User: A phenylalanine lies among leucines at this site on disease resistance protein BAK6-like isoform X1, from Miscanthus floridulus. How does the minibinder meet it?

Target: MGLSGFLSPDIANLTGLTNISFAHNRLGGSIPNLSNLRNLQRLHLQENQLSGSVPETLGTINTLREIFLQYNNLNGTVPENLLNKTGLTYAFLPGNSFSPRPPH

Starting binder: MNFLSVDDDSIILKFNKNDKNIKKAKKYFLFIIKWLLKAEGYSEEEIKRKQKKAEKLFNKRVKGKKSLRFRFRKLKKILSK

Here is the predicted structure of the unmutated complex.
């Protein structure tokens, strides 16, 4: 079964979340503004059908330590405020269409 | 720690056990249940009724635990009645 349709923007109302793992589902559409998740440390969205660009608002989440987005249909530029975030572990490249290409 | 994981098999919640975090974990669980029920095309009235069933299941299972797993196969049986 798993999650399908769009990644619901209403998840941003669950402000106590520190770890979200929705990997290996059938989520489509764009990644919504998740900046209200002020305690979020780990966001695992790899292996879905997410499309569009990565929102700059993800880079405003100061607690974020881990973000995995590989194997989706994402495009555009990965925001510099994410790529330059100190101590962030990330994976963007495999299975997406980013331009310019992020380091990994 | 307020961990929410949903994969193709189950919903997993992990949290530090206290009354505040149990309330949050229940909120997260019922949010996912509503999401799944909407995707199945249930009416708002049916969703409310089925969420009450899901809440009872959560309350029964949370006793003495910091980690909960709700397999979709079992959830489907409970919620389809």
């Amino acid at each position: 079964m798993g999650l399908s349709g769009f990644l619901s923007p209403d998840i941003a109302n669950l402000t106590g979340l520190t770890n979200i793992s929705f990997a290996h589902n059938r989520l489509g559409g764009s990644i919504p503004n998740l900046s209200n998740l002020r305690n979020l440390q780990r966001l695992h969205l790899q292996e879905n059908q997410l499309s569009g660009s990565v929102p700059e608002t993800l880079g405003t989440i100061n607690t974020l330590r881990e973000i995995f987005l590989q194997y989706n249909n994402l495009n555009g530029t990965v925001p510099e405020n994410l790529l330059n975030k100190t101590g962030l572990t990330y994976a963007f490249l495999p299975g997406n269409s980013f331009s310019p290409r992020p380091p990994h | 720690m307020n961990f929410l994981s949903v994969d193709d098999d189950s919903i997993i919640l992990k949290f530090n056990k206290n009354d505040k975090n149990i309330k949050k974990a229940k909120k997260y669980f019922l949010f996912i249940i509503k999401w799944l029920l909407k995707a199945e095309g249930y009416s708002e009235e049916e969703i409310k009724r089925k969420q009450k069933k899901a809440e009872k299941l959560f309350n029964k299972r949370v006793k003495g635990k910091k980690s909960l797993r709700f397999r979709f196969r079992k959830l489907k049986k409970i919620l389809s009645k």

Reply: That residue, target F22, touches binder L4 and V6 on the first strand, and I32 and W35 on the first helix. All structures and binding effects here are computed, not measured. Each variant is compared with the reference, the best binder so far.

User: What about M to Q at position 1, L to I at 4, V to N at 6 and F to I at 31?

Reply: Binder M1 grazes target T18, L4 and V6 share target F22, and F31 covers target D10, I11 and L14. Computed binding goes down sharply. The binder sits differently, with I4 and N6 detached, suggesting lost strand anchors.

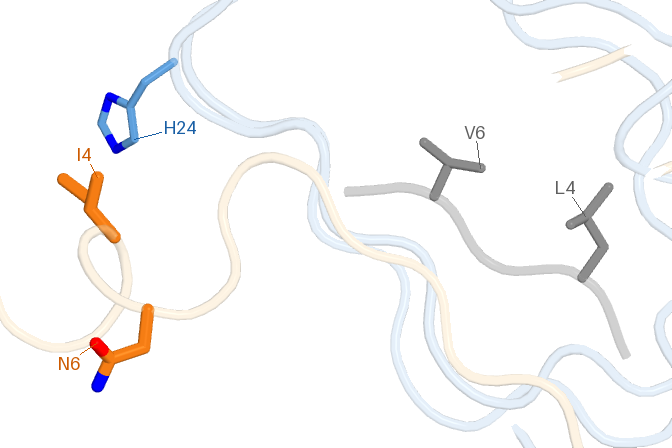
V to N at 6 and L to I at 4 near target H24, with the old binder laid onto the new pose (old side chains gray, new orange, target blue). The close-ups each come from a single predicted structure, whose polar contacts are dashed; the discussion ignores those that don't recur across predictions.

User: M to G at position 1, F to D at 3 and I to V at 78?

Reply: Binder M1 brushes target T18, F3 rests on target N19, and I78 lacks steady contact. Predicted binding is improved, making this the reference. Binder D3 hydrogen-bonds to target T18 and N19, plausibly suiting these polar neighbors better.

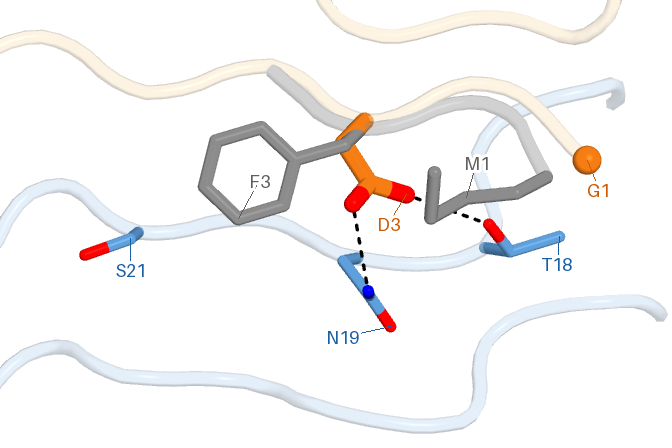
F to D at 3 and M to G at 1, beside target T18, N19 and S21.

User: V to Y at position 6 and F to S at 31?

Reply: Binder V6 meets target L3 and F22, while F31 covers the target helix. Predicted binding is greatly reduced. No reliable pose emerges; tyrosine may crowd the strand, while serine offers little hydrophobic surface.

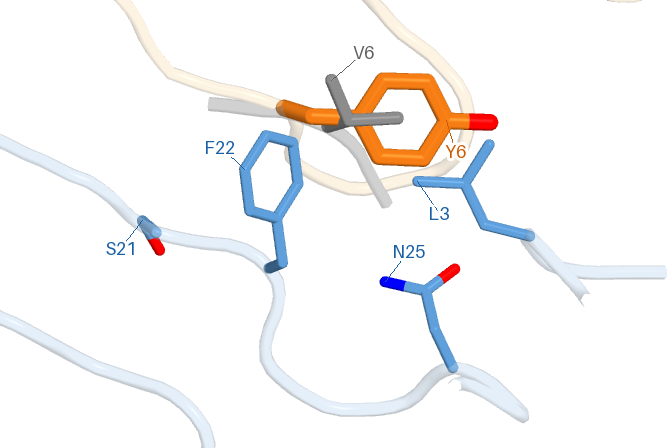
V to Y at 6, beside target L3 and F22.

User: G to M at position 1, D to L at 3, V to E at 6 and F to E at 31?

Reply: Binder G1 and D3 adjoin target T18; V6 and F31 cover largely nonpolar patches. Computed binding goes far down. Placement is uncertain, but burying two charges is probably costly.

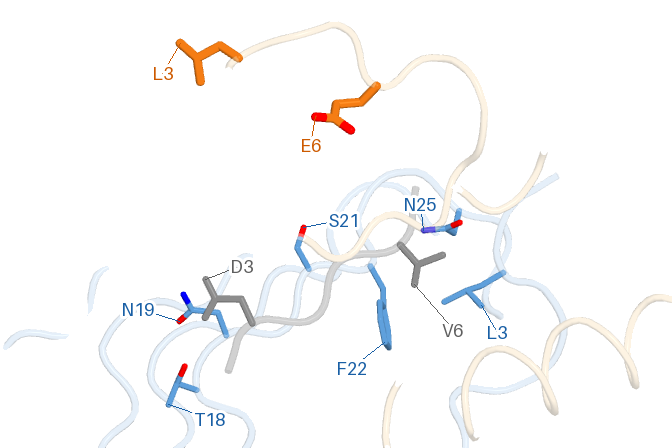
V to E at 6 and D to L at 3, overlaid on the reference pose near target N19 and F22.

User: D to L at position 8, K to R at 24, Y to F at 28 and F to L at 31?

Reply: Binder D8 pairs with target M1's backbone, K24 grazes target G16, and both rings touch target L14. This variant is predicted to bind much more weakly. Without a dependable pose, contacts cannot explain why.

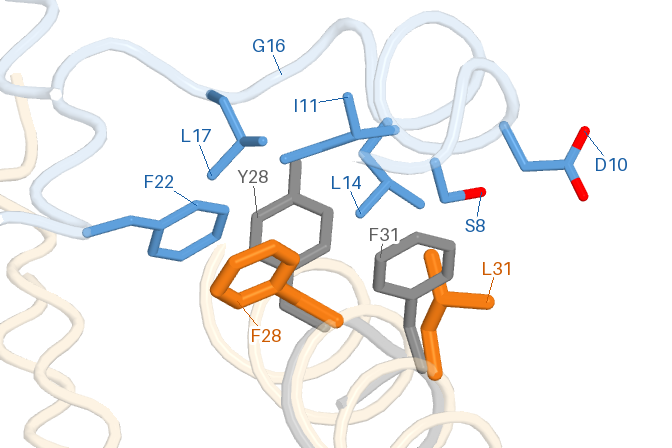
Y to F at 28 and F to L at 31, overlaid on the reference pose near target I11, L14 and L17.

User: S to V at position 5, I to P at 32, E to Q at 40 and F to Y at 72?

Reply: Binder S5 and E40 skim the target, I32 touches target F22, and F72 meets target M1 and G2. Predicted binding is reduced. Binder V5 settles against target S21, but P32 loses target F22 and may distort its own helix.

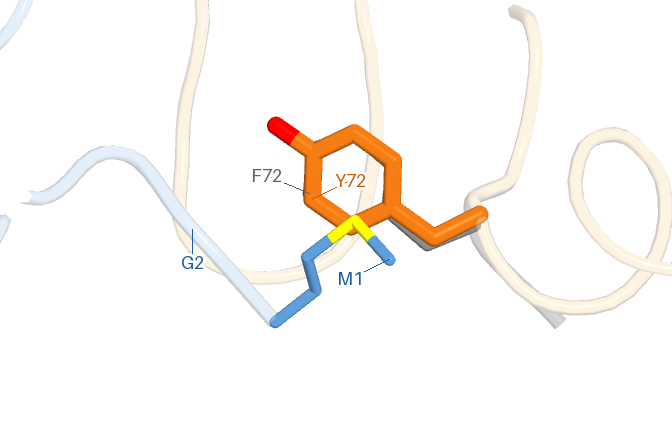
F to Y at 72, beside target M1 and G2.

User: D to E at position 3, L to F at 4, D to N at 7 and F to L at 31?

Reply: Binder D3 bonds to target T18 and N19, L4 contacts target L17 and F22, D7 is peripheral, and F31 covers the target helix. Computed binding goes down steeply. The strand pairing slips and binder L31 only grazes target L14, suggesting poorer hydrophobic fit.

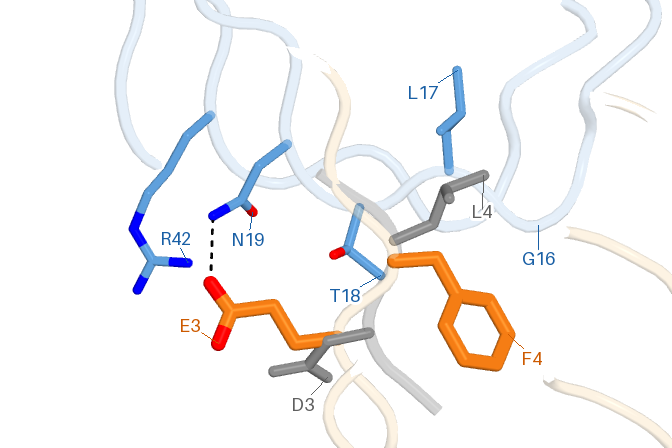
L to F at 4 and D to E at 3 near target G16, T18 and N19, with the old binder superposed.

User: D to N at position 3, L to A at 4 and E to Q at 40?

Reply: Binder D3 and L4 flank target N19, and E40 brushes target M1. Predicted binding is much reduced. The strand slips again, perhaps because alanine cannot reach target F22.

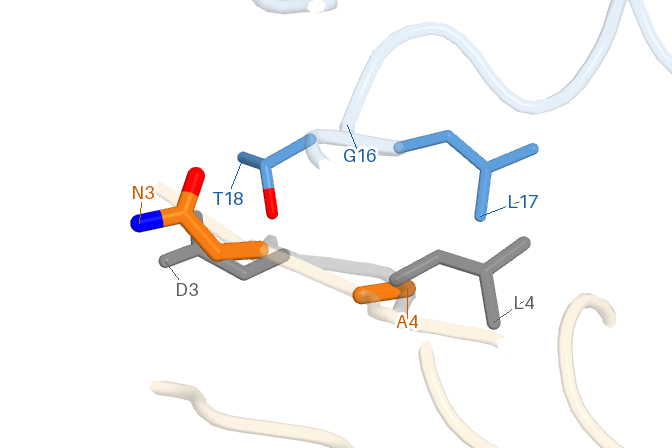
L to A at 4 and D to N at 3 near target G16, L17 and T18, with the old binder superposed.

User: L to V at position 36, A to G at 39, E to V at 40 and F to Y at 72?

Reply: The first three lightly touch the target's N-terminal loop, where binder F72 rests. Predicted binding is essentially unchanged, so the reference stays. Binder V36 and V40 now lean on target M1, with no evident net benefit.

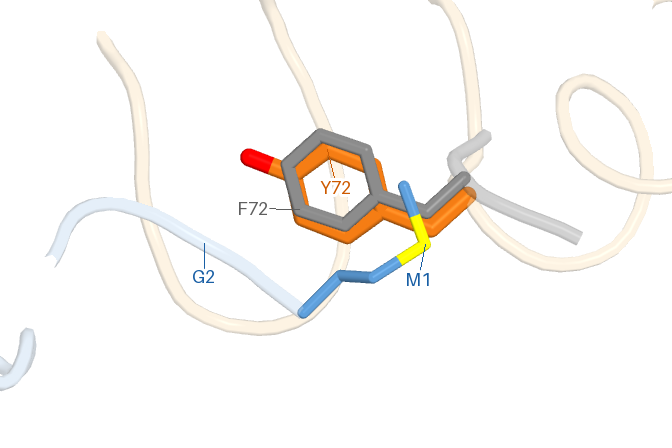
F to Y at 72, with target M1 and G2.

User: D to G at position 3, K to E at 27 and Y to L at 28?

Reply: Binder D3 bonds to target T18 and N19, and K27 and Y28 touch target L14. Computed binding goes down heavily. The hydrogen bonds from positions 3 and 28 vanish and binder E27 disengages; these losses may act together.

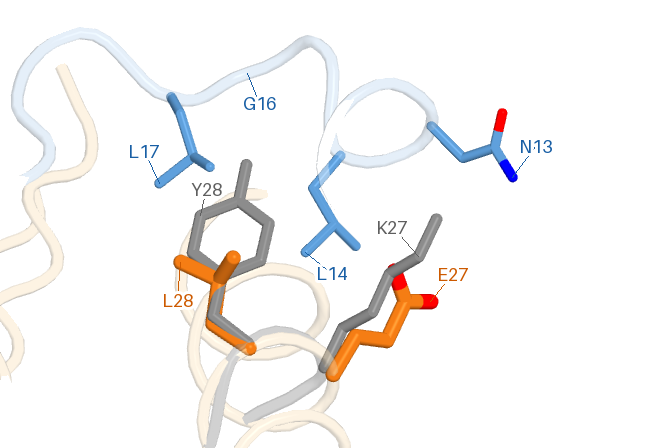
Y to L at 28 and K to E at 27, near target N13, L14 and L17.

User: N to V at position 2 and A to E at 39?

Reply: Binder N2 pairs with target T18's backbone, and A39 skims target S4. The variant is predicted to bind more tightly and becomes the reference. Binder V2 adds a backbone bond to target G16, and E39 hydrogen-bonds to target S4. Valine's strand preference and glutamate's reach may both help.

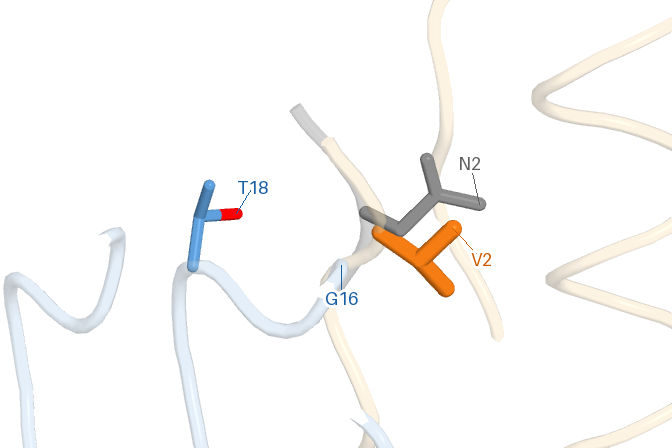
N to V at 2, beside target G16 and T18.

User: V to I at position 2, F to G at 15, Y to A at 28 and K to S at 66?

Reply: Binder V2 pairs with target G16 and T18, Y28 covers target L14, G16 and L17, and the others lack steady contacts. Computed binding goes up, and all four replacements carry forward. Binder A28 hardly touches, but I2 reaches target L17, K24 meets target G16, and K27 bonds to target N13's backbone. Removing the ring may let its neighbors settle closer.

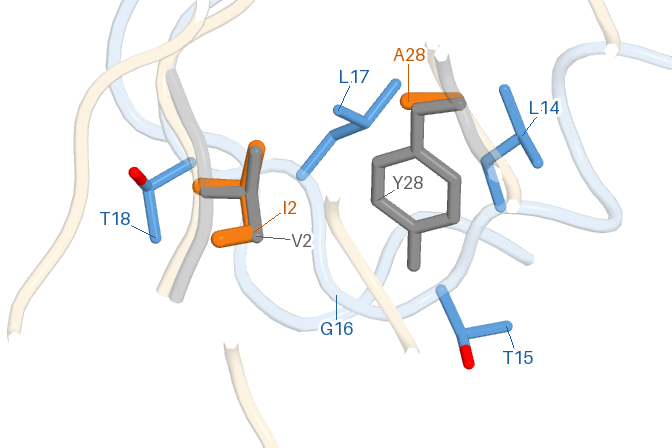
V to I at 2 and Y to A at 28, near target L14, G16 and L17.

User: D to Y at position 3 and V to G at 6?

Reply: Binder D3 bonds to target T18 and N19; V6 contacts target L3 and F22. Predicted binding is reduced. Tyrosine loses those bonds, and glycine keeps only backbone bonds, so either side chain could matter.

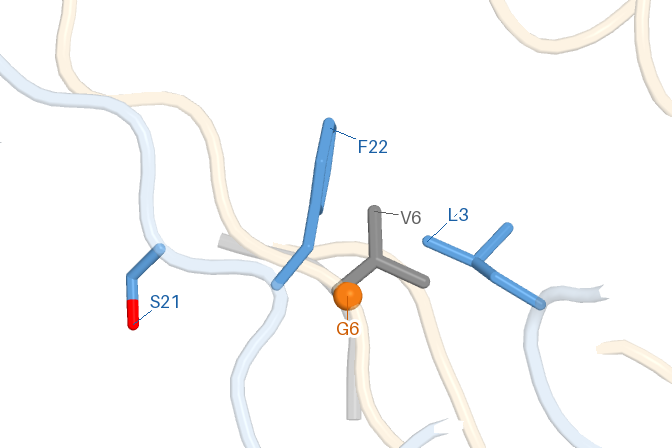
V to G at 6, beside target L3, S21 and F22.

User: I to V at position 2 and K to E at 74?

Reply: Binder I2 touches target L17, while K74 has no steady partner. Computed binding holds about level, and the reference stays. Valine keeps the same contacts, so the extra methyl seems dispensable.

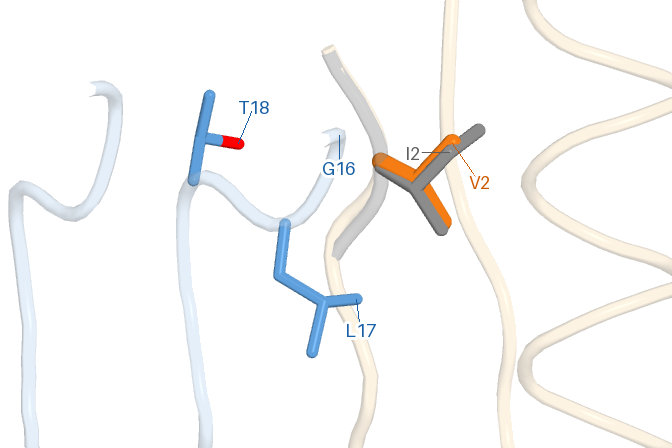
I to V at 2, beside target G16, L17 and T18.

User: G to S at position 1, K to R at 24, F to L at 31 and E to D at 39?

Reply: Binder G1 and K24 adjoin target G16, F31 covers the target helix, and E39 holds target S4. Computed binding goes down. Binder L31 keeps the same partners, while D39 retains its hydrogen bond but loses packing. Both smaller side chains may fit less snugly.

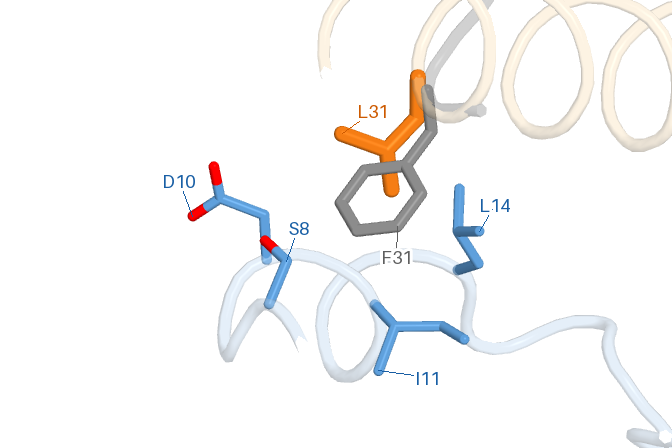
F to L at 31, beside target D10, I11 and L14.

User: L to F at position 4 and E to D at 39?

Reply: Binder L4 lies against target L17 and F22, and E39 against target S4. This variant is predicted to bind far more weakly. Binder F4 keeps its partners, but W35 loses target F22, possibly through crowding, and D39 again loses packing.

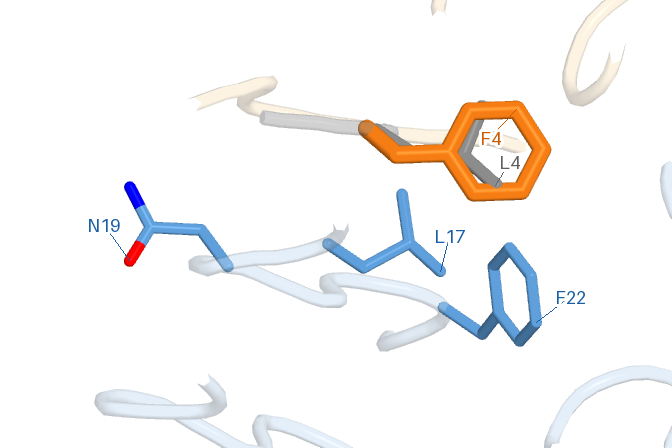
L to F at 4, beside target L17, N19 and F22.

User: Which design is best overall?

Reply: The reference that introduces binder I2, G15, A28 and S66 while retaining G1, D3, E39 and V78. Its predicted binding is greatly improved over the start, with a confidently modelled interface.

Sequence: GIDLSVDDDSIILKGNKNDKNIKKAKKAFLFIIKWLLKEEGYSEEEIKRKQKKAEKLFNKRVKGKSSLRFRFRKLKKVLSK

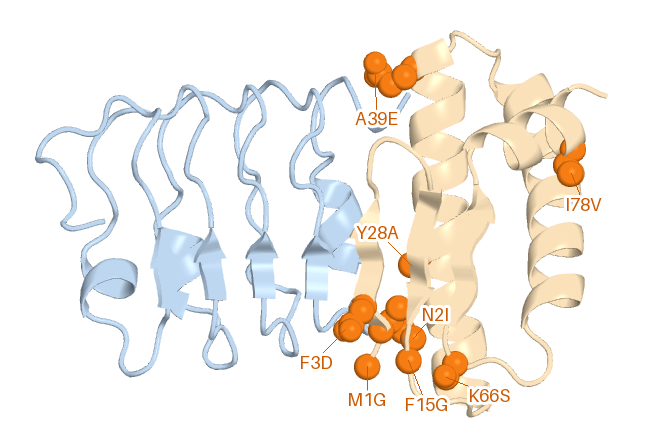
The final complex, with target pale blue, binder pale orange and replaced side chains as orange spheres.

User: What does this target want from a binder?

Reply: The predictions favor a strand paired along target G16 to S21, with isoleucine or valine at binder position 2, aspartate at 3 for hydrogen bonding, and hydrophobic L4 and V6 against target F22. On the binder helix, they favor K27 near target N13, aromatic F31 and W35, nonpolar I32, and E39 reaching target S4. Position 28 can be small, and 72 appears to accept phenylalanine or tyrosine.

They disfavor changing binder L4 or V6, shrinking F31 or E39, putting charges on the hydrophobic patch, and placing proline in the helix. Because replacements come in groups, each individual preference remains an inference.